Here is our target, a DUF6966 domain-containing protein from Alteromonadales: MFDDMLSEMIELLKKSGNEHWTNWFQIAYDFNQSGKASESYRKVLGAYGGMGSFNDVFWNLPETEFARLEYLKGEIWNYAKANV

And here is the nanobody we start from: QVQLVESGGGLVQAGGSLRLSCAASGNTSNVFLVGWYRQTPGSQRELVATIRVKGGFGAGNTNYVDSVKGRFTISGDNAKNTVYLQMSSLKPEDTAVYYCNLFDLNPRDYTISSYWGQGTQVTVSS

Predicted complex (target, then binder):
Amino acid sequence: MFDDMLSEMIELLKKSGNEHWTNWFQIAYDFNQSGKASESYRKVLGAYGGMGSFNDVFWNLPETEFARLEYLKGEIWNYAKANV
Amino acid sequence: QVQLVESGGGLVQAGGSLRLSCAASGNTSNVFLVGWYRQTPGSQRELVATIRVKGGFGAGNTNYVDSVKGRFTISGDNAKNTVYLQMSSLKPEDTAVYYCNLFDLNPRDYTISSYWGQGTQVTVSS
């Protein structure tokens, strides 16, 4: 489910030490948990545009966790885009 | 299972260029990420570049470690199941064994598997 993917990605973002994106996706998670699904999807999608976006970050993580974060990054976008 | 064959390594003068190839065979239908890593003796492998190869979000999106930005380009050819690393303006510090690495995800149990080539030596002489 979307909230499980968000929660897992947030934990990986915390481990990577990236406070900016951790806080960004925490807000999206909180919207989802408050029944504000559209706000959650829009907040998520806002991360993936523009120069210096979430999509441009090189994660400081071990190989398997790096791959897991990259997978979740794609799936979270796909879900938000399909439901927004 | 996926098998990877790297090629294109060799000896080159500083300032020169090489193109590494990584050909994948087997079941590549769940592959989502391909990367190049490099390793020098006494160090851990470092990630050099990645490319997303699955359709949907970010297909073809690339990322690079800072030390190679503007000099190396990762690209893919889906018809050949092959990923390339074009290396230009090579420096002696680029000397390493270069490994192709590929990740797939099992959609049933959510596990990620990684596959590695045997590596190809790149040596840049000063």

The site is mostly helical. It runs along the target from Glu63 to Asn78 and takes in a nearby patch from Asn55 to Phe58. At its middle lie Phe66, Ala67 and Tyr71, with charged residues around them. I number both chains sequentially, without an antibody scheme. Every structure here is a computed model of the complex, and every binding outcome is a prediction drawn from those models.

We begin in CDR1 with F32K, which, according to the prediction, makes the binder worse at holding the target. The binder's Phe32 rests against the target's Ala67 and Tyr71, and with lysine there the model finds no convincing pose. A methyl group and an aromatic ring probably suit a flat, nonpolar partner better than a flexible, charged one.

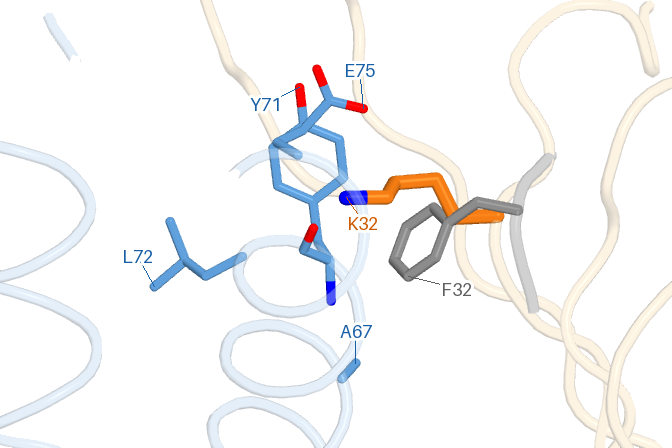
F32K overlaid on the earlier pose, with the old side chain gray, the new one orange, and target residues including Ala67 and Tyr71 blue. Dashes in these pictures mark polar contacts in a single prediction; the text goes by what most predictions agree on, which may be fewer bonds.

Here's my read on R52D, in CDR2: a predicted loss in affinity. Arg52 forms a salt bridge with the target's Glu70 and a hydrogen bond to its backbone, though it also sits near the positive Lys73. The mutant has no reliable pose. Aspartate is shorter and would face Glu70 with a like charge, which presumably outweighs any attraction to Lys73.

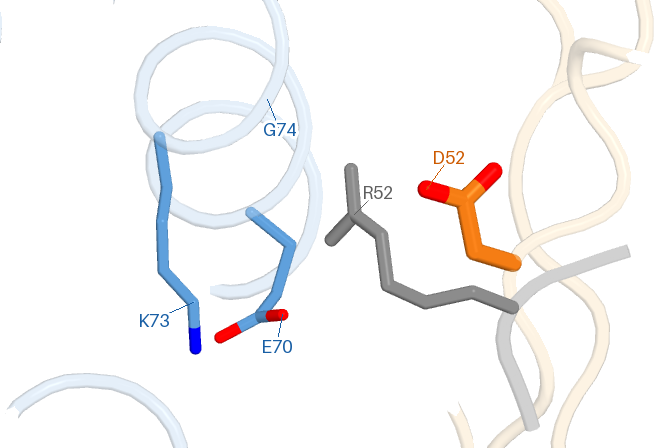
R52D beside the target's Glu70, Lys73 and Gly74.

Against the target, L105R, in CDR3, makes for a worse predicted binder. Leu105 leans on the target's Tyr71, and with arginine the placement becomes uncertain. Arginine can stack on aromatic rings, but this spot seems to prefer a compact hydrocarbon.

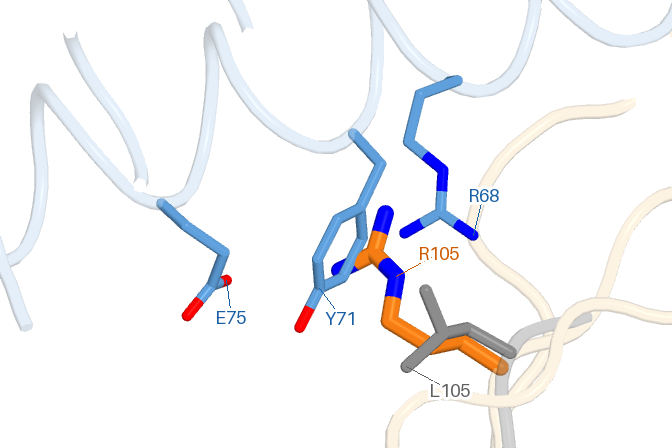
L105R overlaid on the earlier pose, near the target's Arg68, Tyr71 and Glu75.

If L33W, F57Y and I112Q are introduced together, the predicted verdict is impaired binding. Leu33 nestles against the target's Phe66, Ala67 and Glu70, Phe57 against its Tyr48, Asn55 and Trp77, and Ile112 against its Ala67 and Arg68. No dependable pose remains. Tryptophan may crowd the interface, or glutamine may be too polar, but we cannot single out one swap.

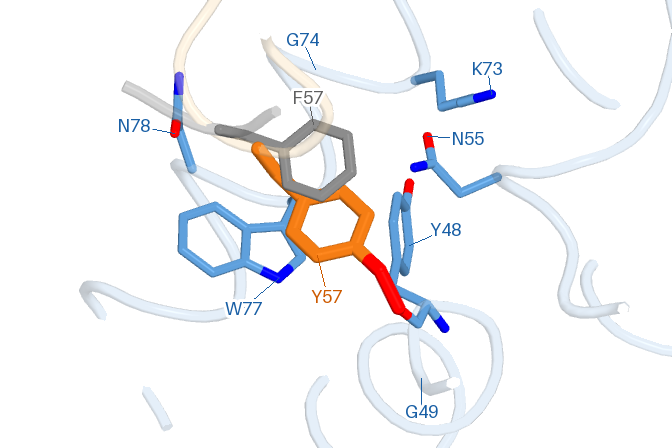
F57Y with target residues including Tyr48, Asn55 and Trp77.

According to the prediction, F57Q alone leaves the binder about as good at holding the target. Glutamine keeps none of the ring's contacts in any consistent way, while the binder's Asn61 gains packing against the target's Asn55. So this CDR2 ring looks dispensable, however well placed it first appears.

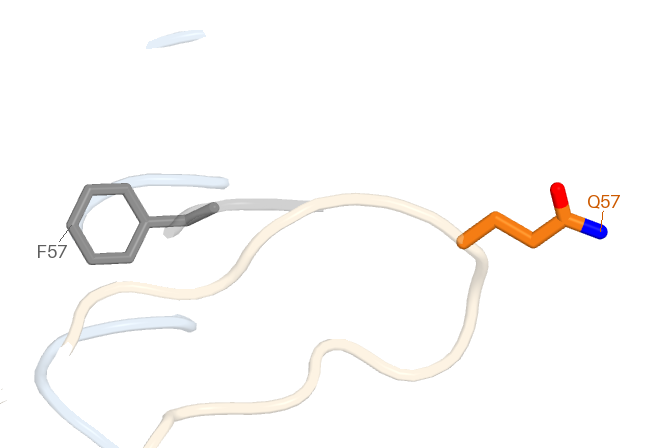
F57Q, with the old binder overlaid on the new pose and no target residue close enough to draw.

My read on F32Y, F57L and Y110Q together: we should expect weaker binding, going by the prediction. Phe32 and Phe57 start with the packing we have seen, and Tyr110, in CDR3, makes a hydrogen bond through its backbone to the target's Arg68. The model cannot settle this mutant on the target. Since position 57 tolerates glutamine, I suspect the added hydroxyl at 32, but nothing isolates it.

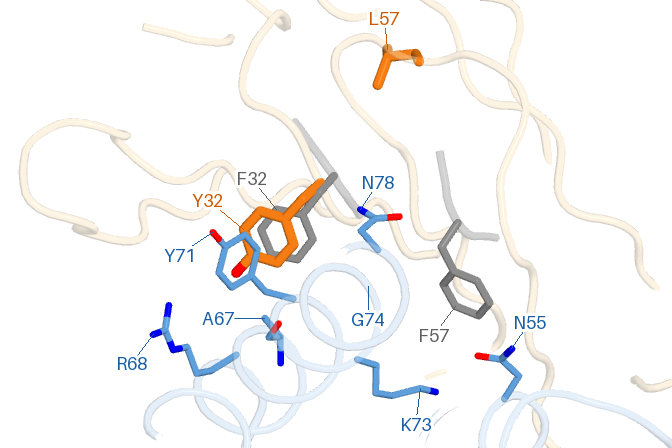
F32Y and F57L with target residues including Asn55, Ala67 and Tyr71.

Y110L makes for an essentially unchanged binder in the model. Leucine keeps the hydrogen bond to the target's Arg68. That bond belongs to the binder's main chain, which likely explains why the ring can go.

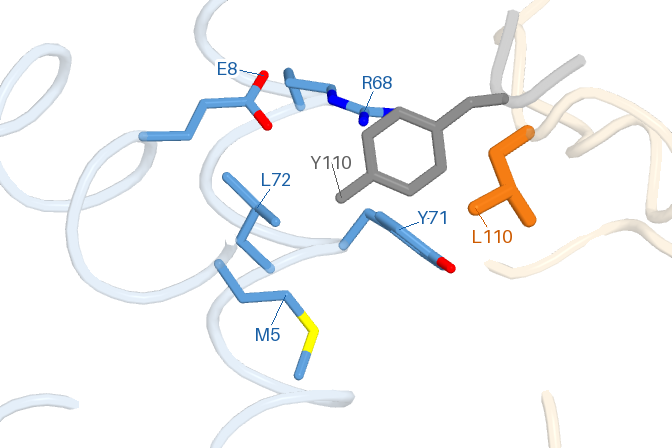
Y110L near target residues including Arg68, Tyr71 and Leu72.

If F103T is introduced, we should expect binding to suffer. Phe103, in CDR3, covers the target's Ala67, and the threonine mutant has no trustworthy pose. Alanine is small, so its partner has to reach in, and a short, polar side chain probably leaves a gap.

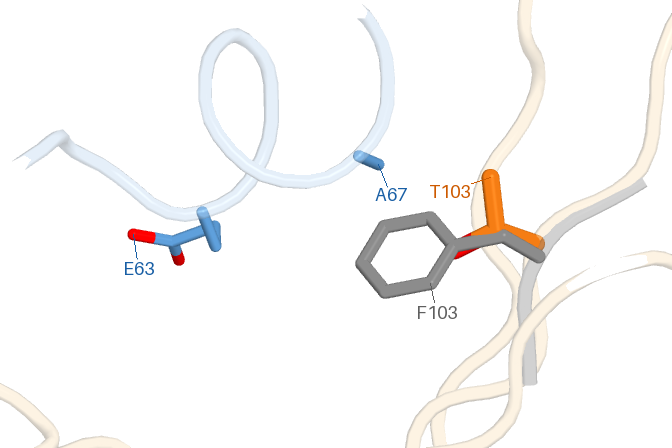
F103T facing the target's Glu63 and Ala67.

According to the prediction, R52Y, F103E and T111Y together loosen the binder's hold. They remove the charge that pairs with the target's Glu70, put an acid where a ring covers its Ala67, and enlarge a residue that only grazes its Arg68. Again the pose is unresolved. Either of the first two could plausibly do the damage, though their effects cannot be separated.

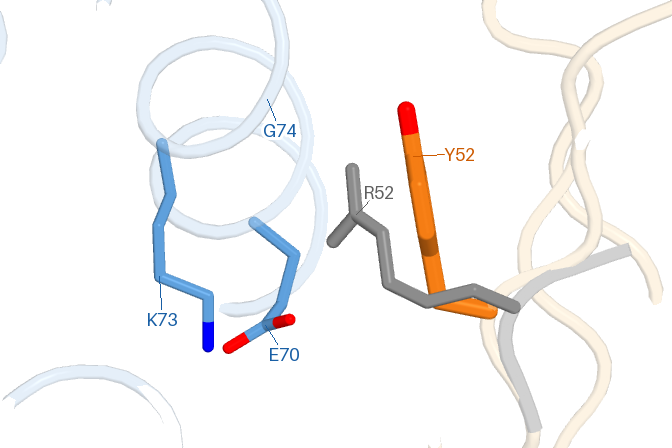
R52Y overlaid on the earlier pose, beside the target's Glu70, Lys73 and Gly74.

Here's my read on L105I: a predicted gain in affinity. Isoleucine lies against the target's Tyr71 just as leucine does, so the contacts alone don't explain it. Branching closer to the backbone may steady the loop or fit the ring more snugly. This is now the best design so far, the first to replace our starting sequence, and we build on it.

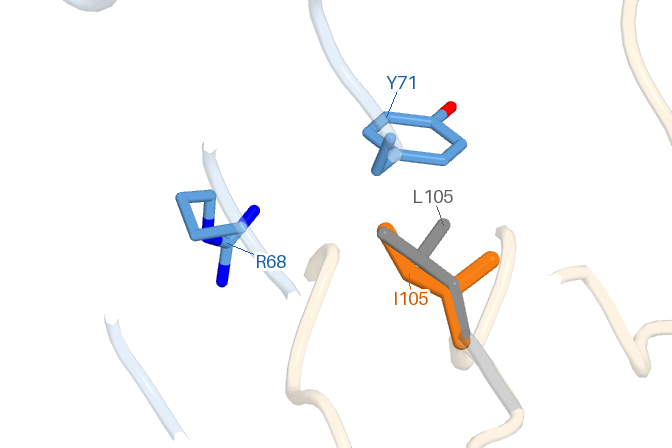
L105I beside the target's Arg68 and Tyr71.

On that background, A59Q, in CDR2, makes for much the same predicted binder. Neither alanine nor glutamine stays in touch with the target. Elsewhere, Arg52 regains its hydrogen bond to the backbone of the target's Glu70, and the backbone of Phe57 bonds to the target's Asn78. These bring no evident benefit, and we keep the alanine.

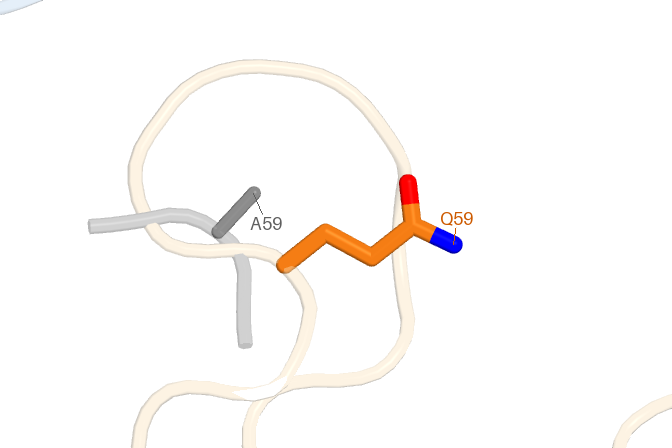
A59Q, with no target residue close enough to draw.

If F103M is introduced, the computed verdict is impairment. In the best design so far, Phe103 touches the target's Glu63 and Ala67. Methionine instead meets Phe66, Ala67 and Glu70, and the whole pose shifts. Arg52 picks up that backbone bond to Glu70, but the binder's Phe32 comes off Ala67 and its Leu47 comes off Phe66. Being hydrophobic is apparently not enough here, and a broad, rigid ring may help seat the other contacts.

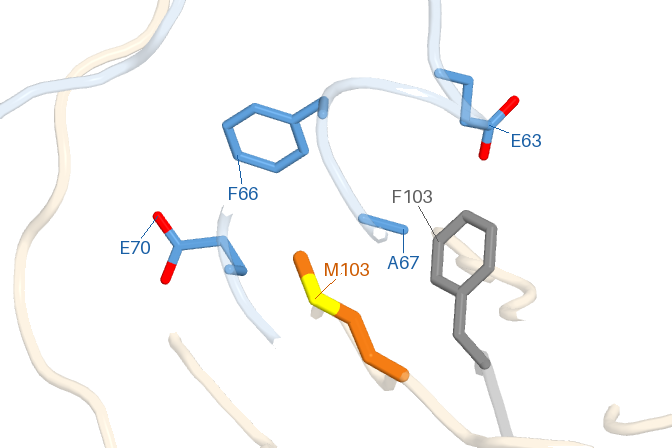
F103M among the target's Glu63, Phe66, Ala67 and Glu70.

According to the prediction, F32I, G55L and G56A together weaken the binder's grip. Beforehand, Phe32 sits on the target's Ala67 and Tyr71, while the binder's Gly55 brushes the target's Asn78 and Gly56 bonds to it through the backbone. Afterward there is no clear pose. Losing the ring could be responsible, but so could stiffening CDR2, since glycine allows backbone angles that other residues resist.

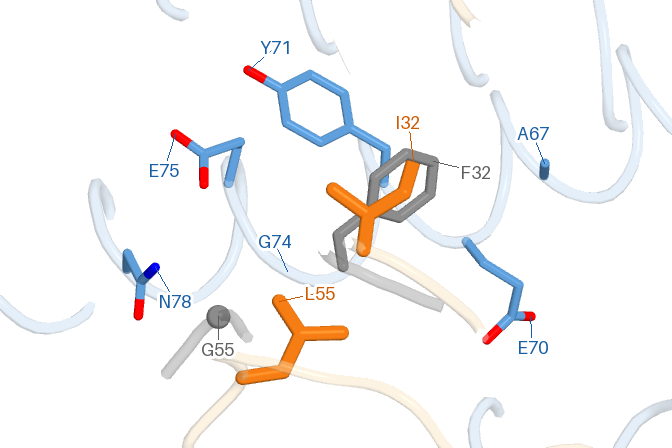
F32I and G55L with target residues including Ala67, Tyr71 and Asn78.

My read on F103W: it is predicted to give tighter binding. Tryptophan keeps phenylalanine's contacts with the target's Glu63 and Ala67 and extends to Thr64. Around it, the binder's Arg45 recovers a salt bridge with Glu63, Arg52 packs against Glu70, and Ile112 reaches Thr64. Taken with threonine and methionine, this suggests that the position rewards a large, flat aromatic surface. Trp103 joins Ile105 in the best design so far.

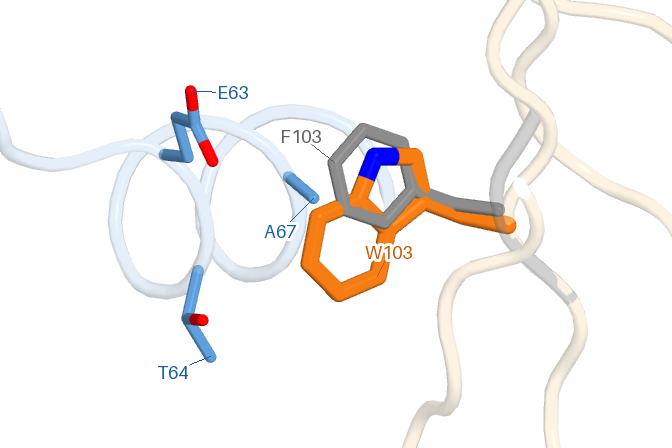
F103W against the target's Glu63, Thr64 and Ala67.

Together, K54R, F57M and Y110N make for a better predicted binder. Lys54, in CDR2, hydrogen-bonds to the target's Asn78, whereas arginine only skims Trp77 and Asn78. Phe57 has by now no lasting contact, and neither does methionine. Asn110 preserves the backbone bond to the target's Arg68. Meanwhile, the binder's Leu33 regains the target's Phe66, and Ile112 lets go of Thr64. These contacts offer no clear explanation, and no one swap earns the credit. All three go into the best design so far.

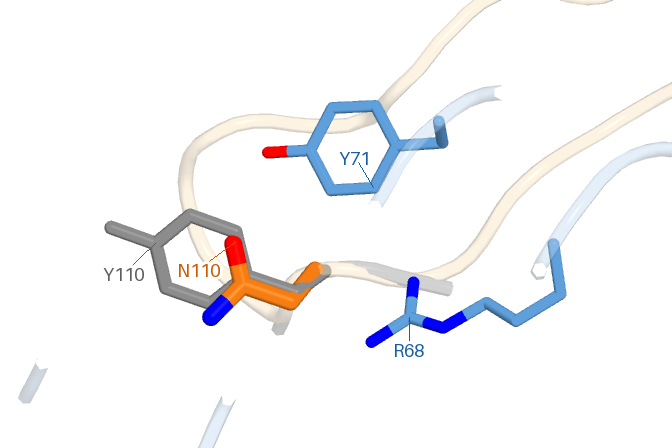
Y110N beside the target's Arg68 and Tyr71.

If F32R, R54N and I112V are then introduced, the predicted verdict is severe impairment. The ring on the target's Ala67 and Tyr71 becomes a charged chain, the light touch on Trp77 and Asn78 passes to a shorter residue, and the side chain on Ala67 and Arg68 loses a carbon. No credible pose emerges. Arginine at 32 echoes the lysine mutant, though the other swaps may contribute.

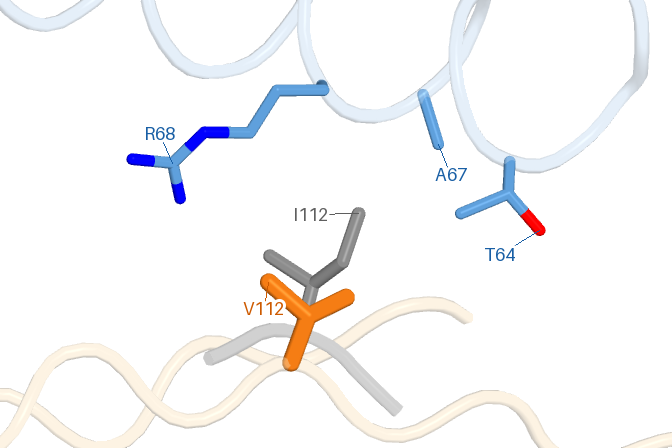
I112V overlaid on the earlier pose, near the target's Thr64, Ala67 and Arg68.

The best design overall therefore carries K54R, F57M, F103W, L105I and Y110N. It is predicted to bind far better than the starting nanobody, with moderate confidence in the modeled interface.

Here is its sequence: QVQLVESGGGLVQAGGSLRLSCAASGNTSNVFLVGWYRQTPGSQRELVATIRVRGGMGAGNTNYVDSVKGRFTISGDNAKNTVYLQMSSLKPEDTAVYYCNLWDINPRDNTISSYWGQGTQVTVSS

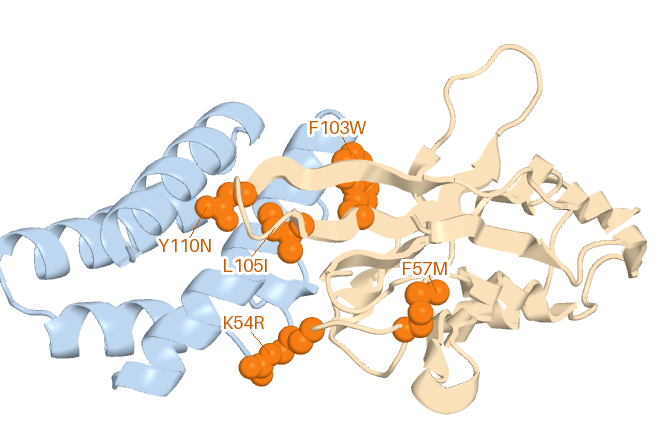
The final complex, with the target pale blue, the binder pale orange, and side chains that differ from the start as orange spheres.

So what does this target want? The predictions favor nonpolar cover over its Ala67 and Tyr71: a large aromatic at binder position 103, with tryptophan the best tried, isoleucine at 105, and phenylalanine at 32. Leu33 and Ile112 complete that patch, although neither is tested alone. The predictions also favor keeping Arg52 opposite the target's Glu70. In the final model, the binder's framework helps too, with Tyr37, Arg45 and Trp116 around the target's Glu63, and Leu47 and Val65 on its Phe58.

There is more freedom at binder positions 57 and 59, and at 110, where the backbone makes the bond. What the predictions advise against is a positive charge at 32 or 105, an acid at 52, and a small or flexible replacement for the ring at 103.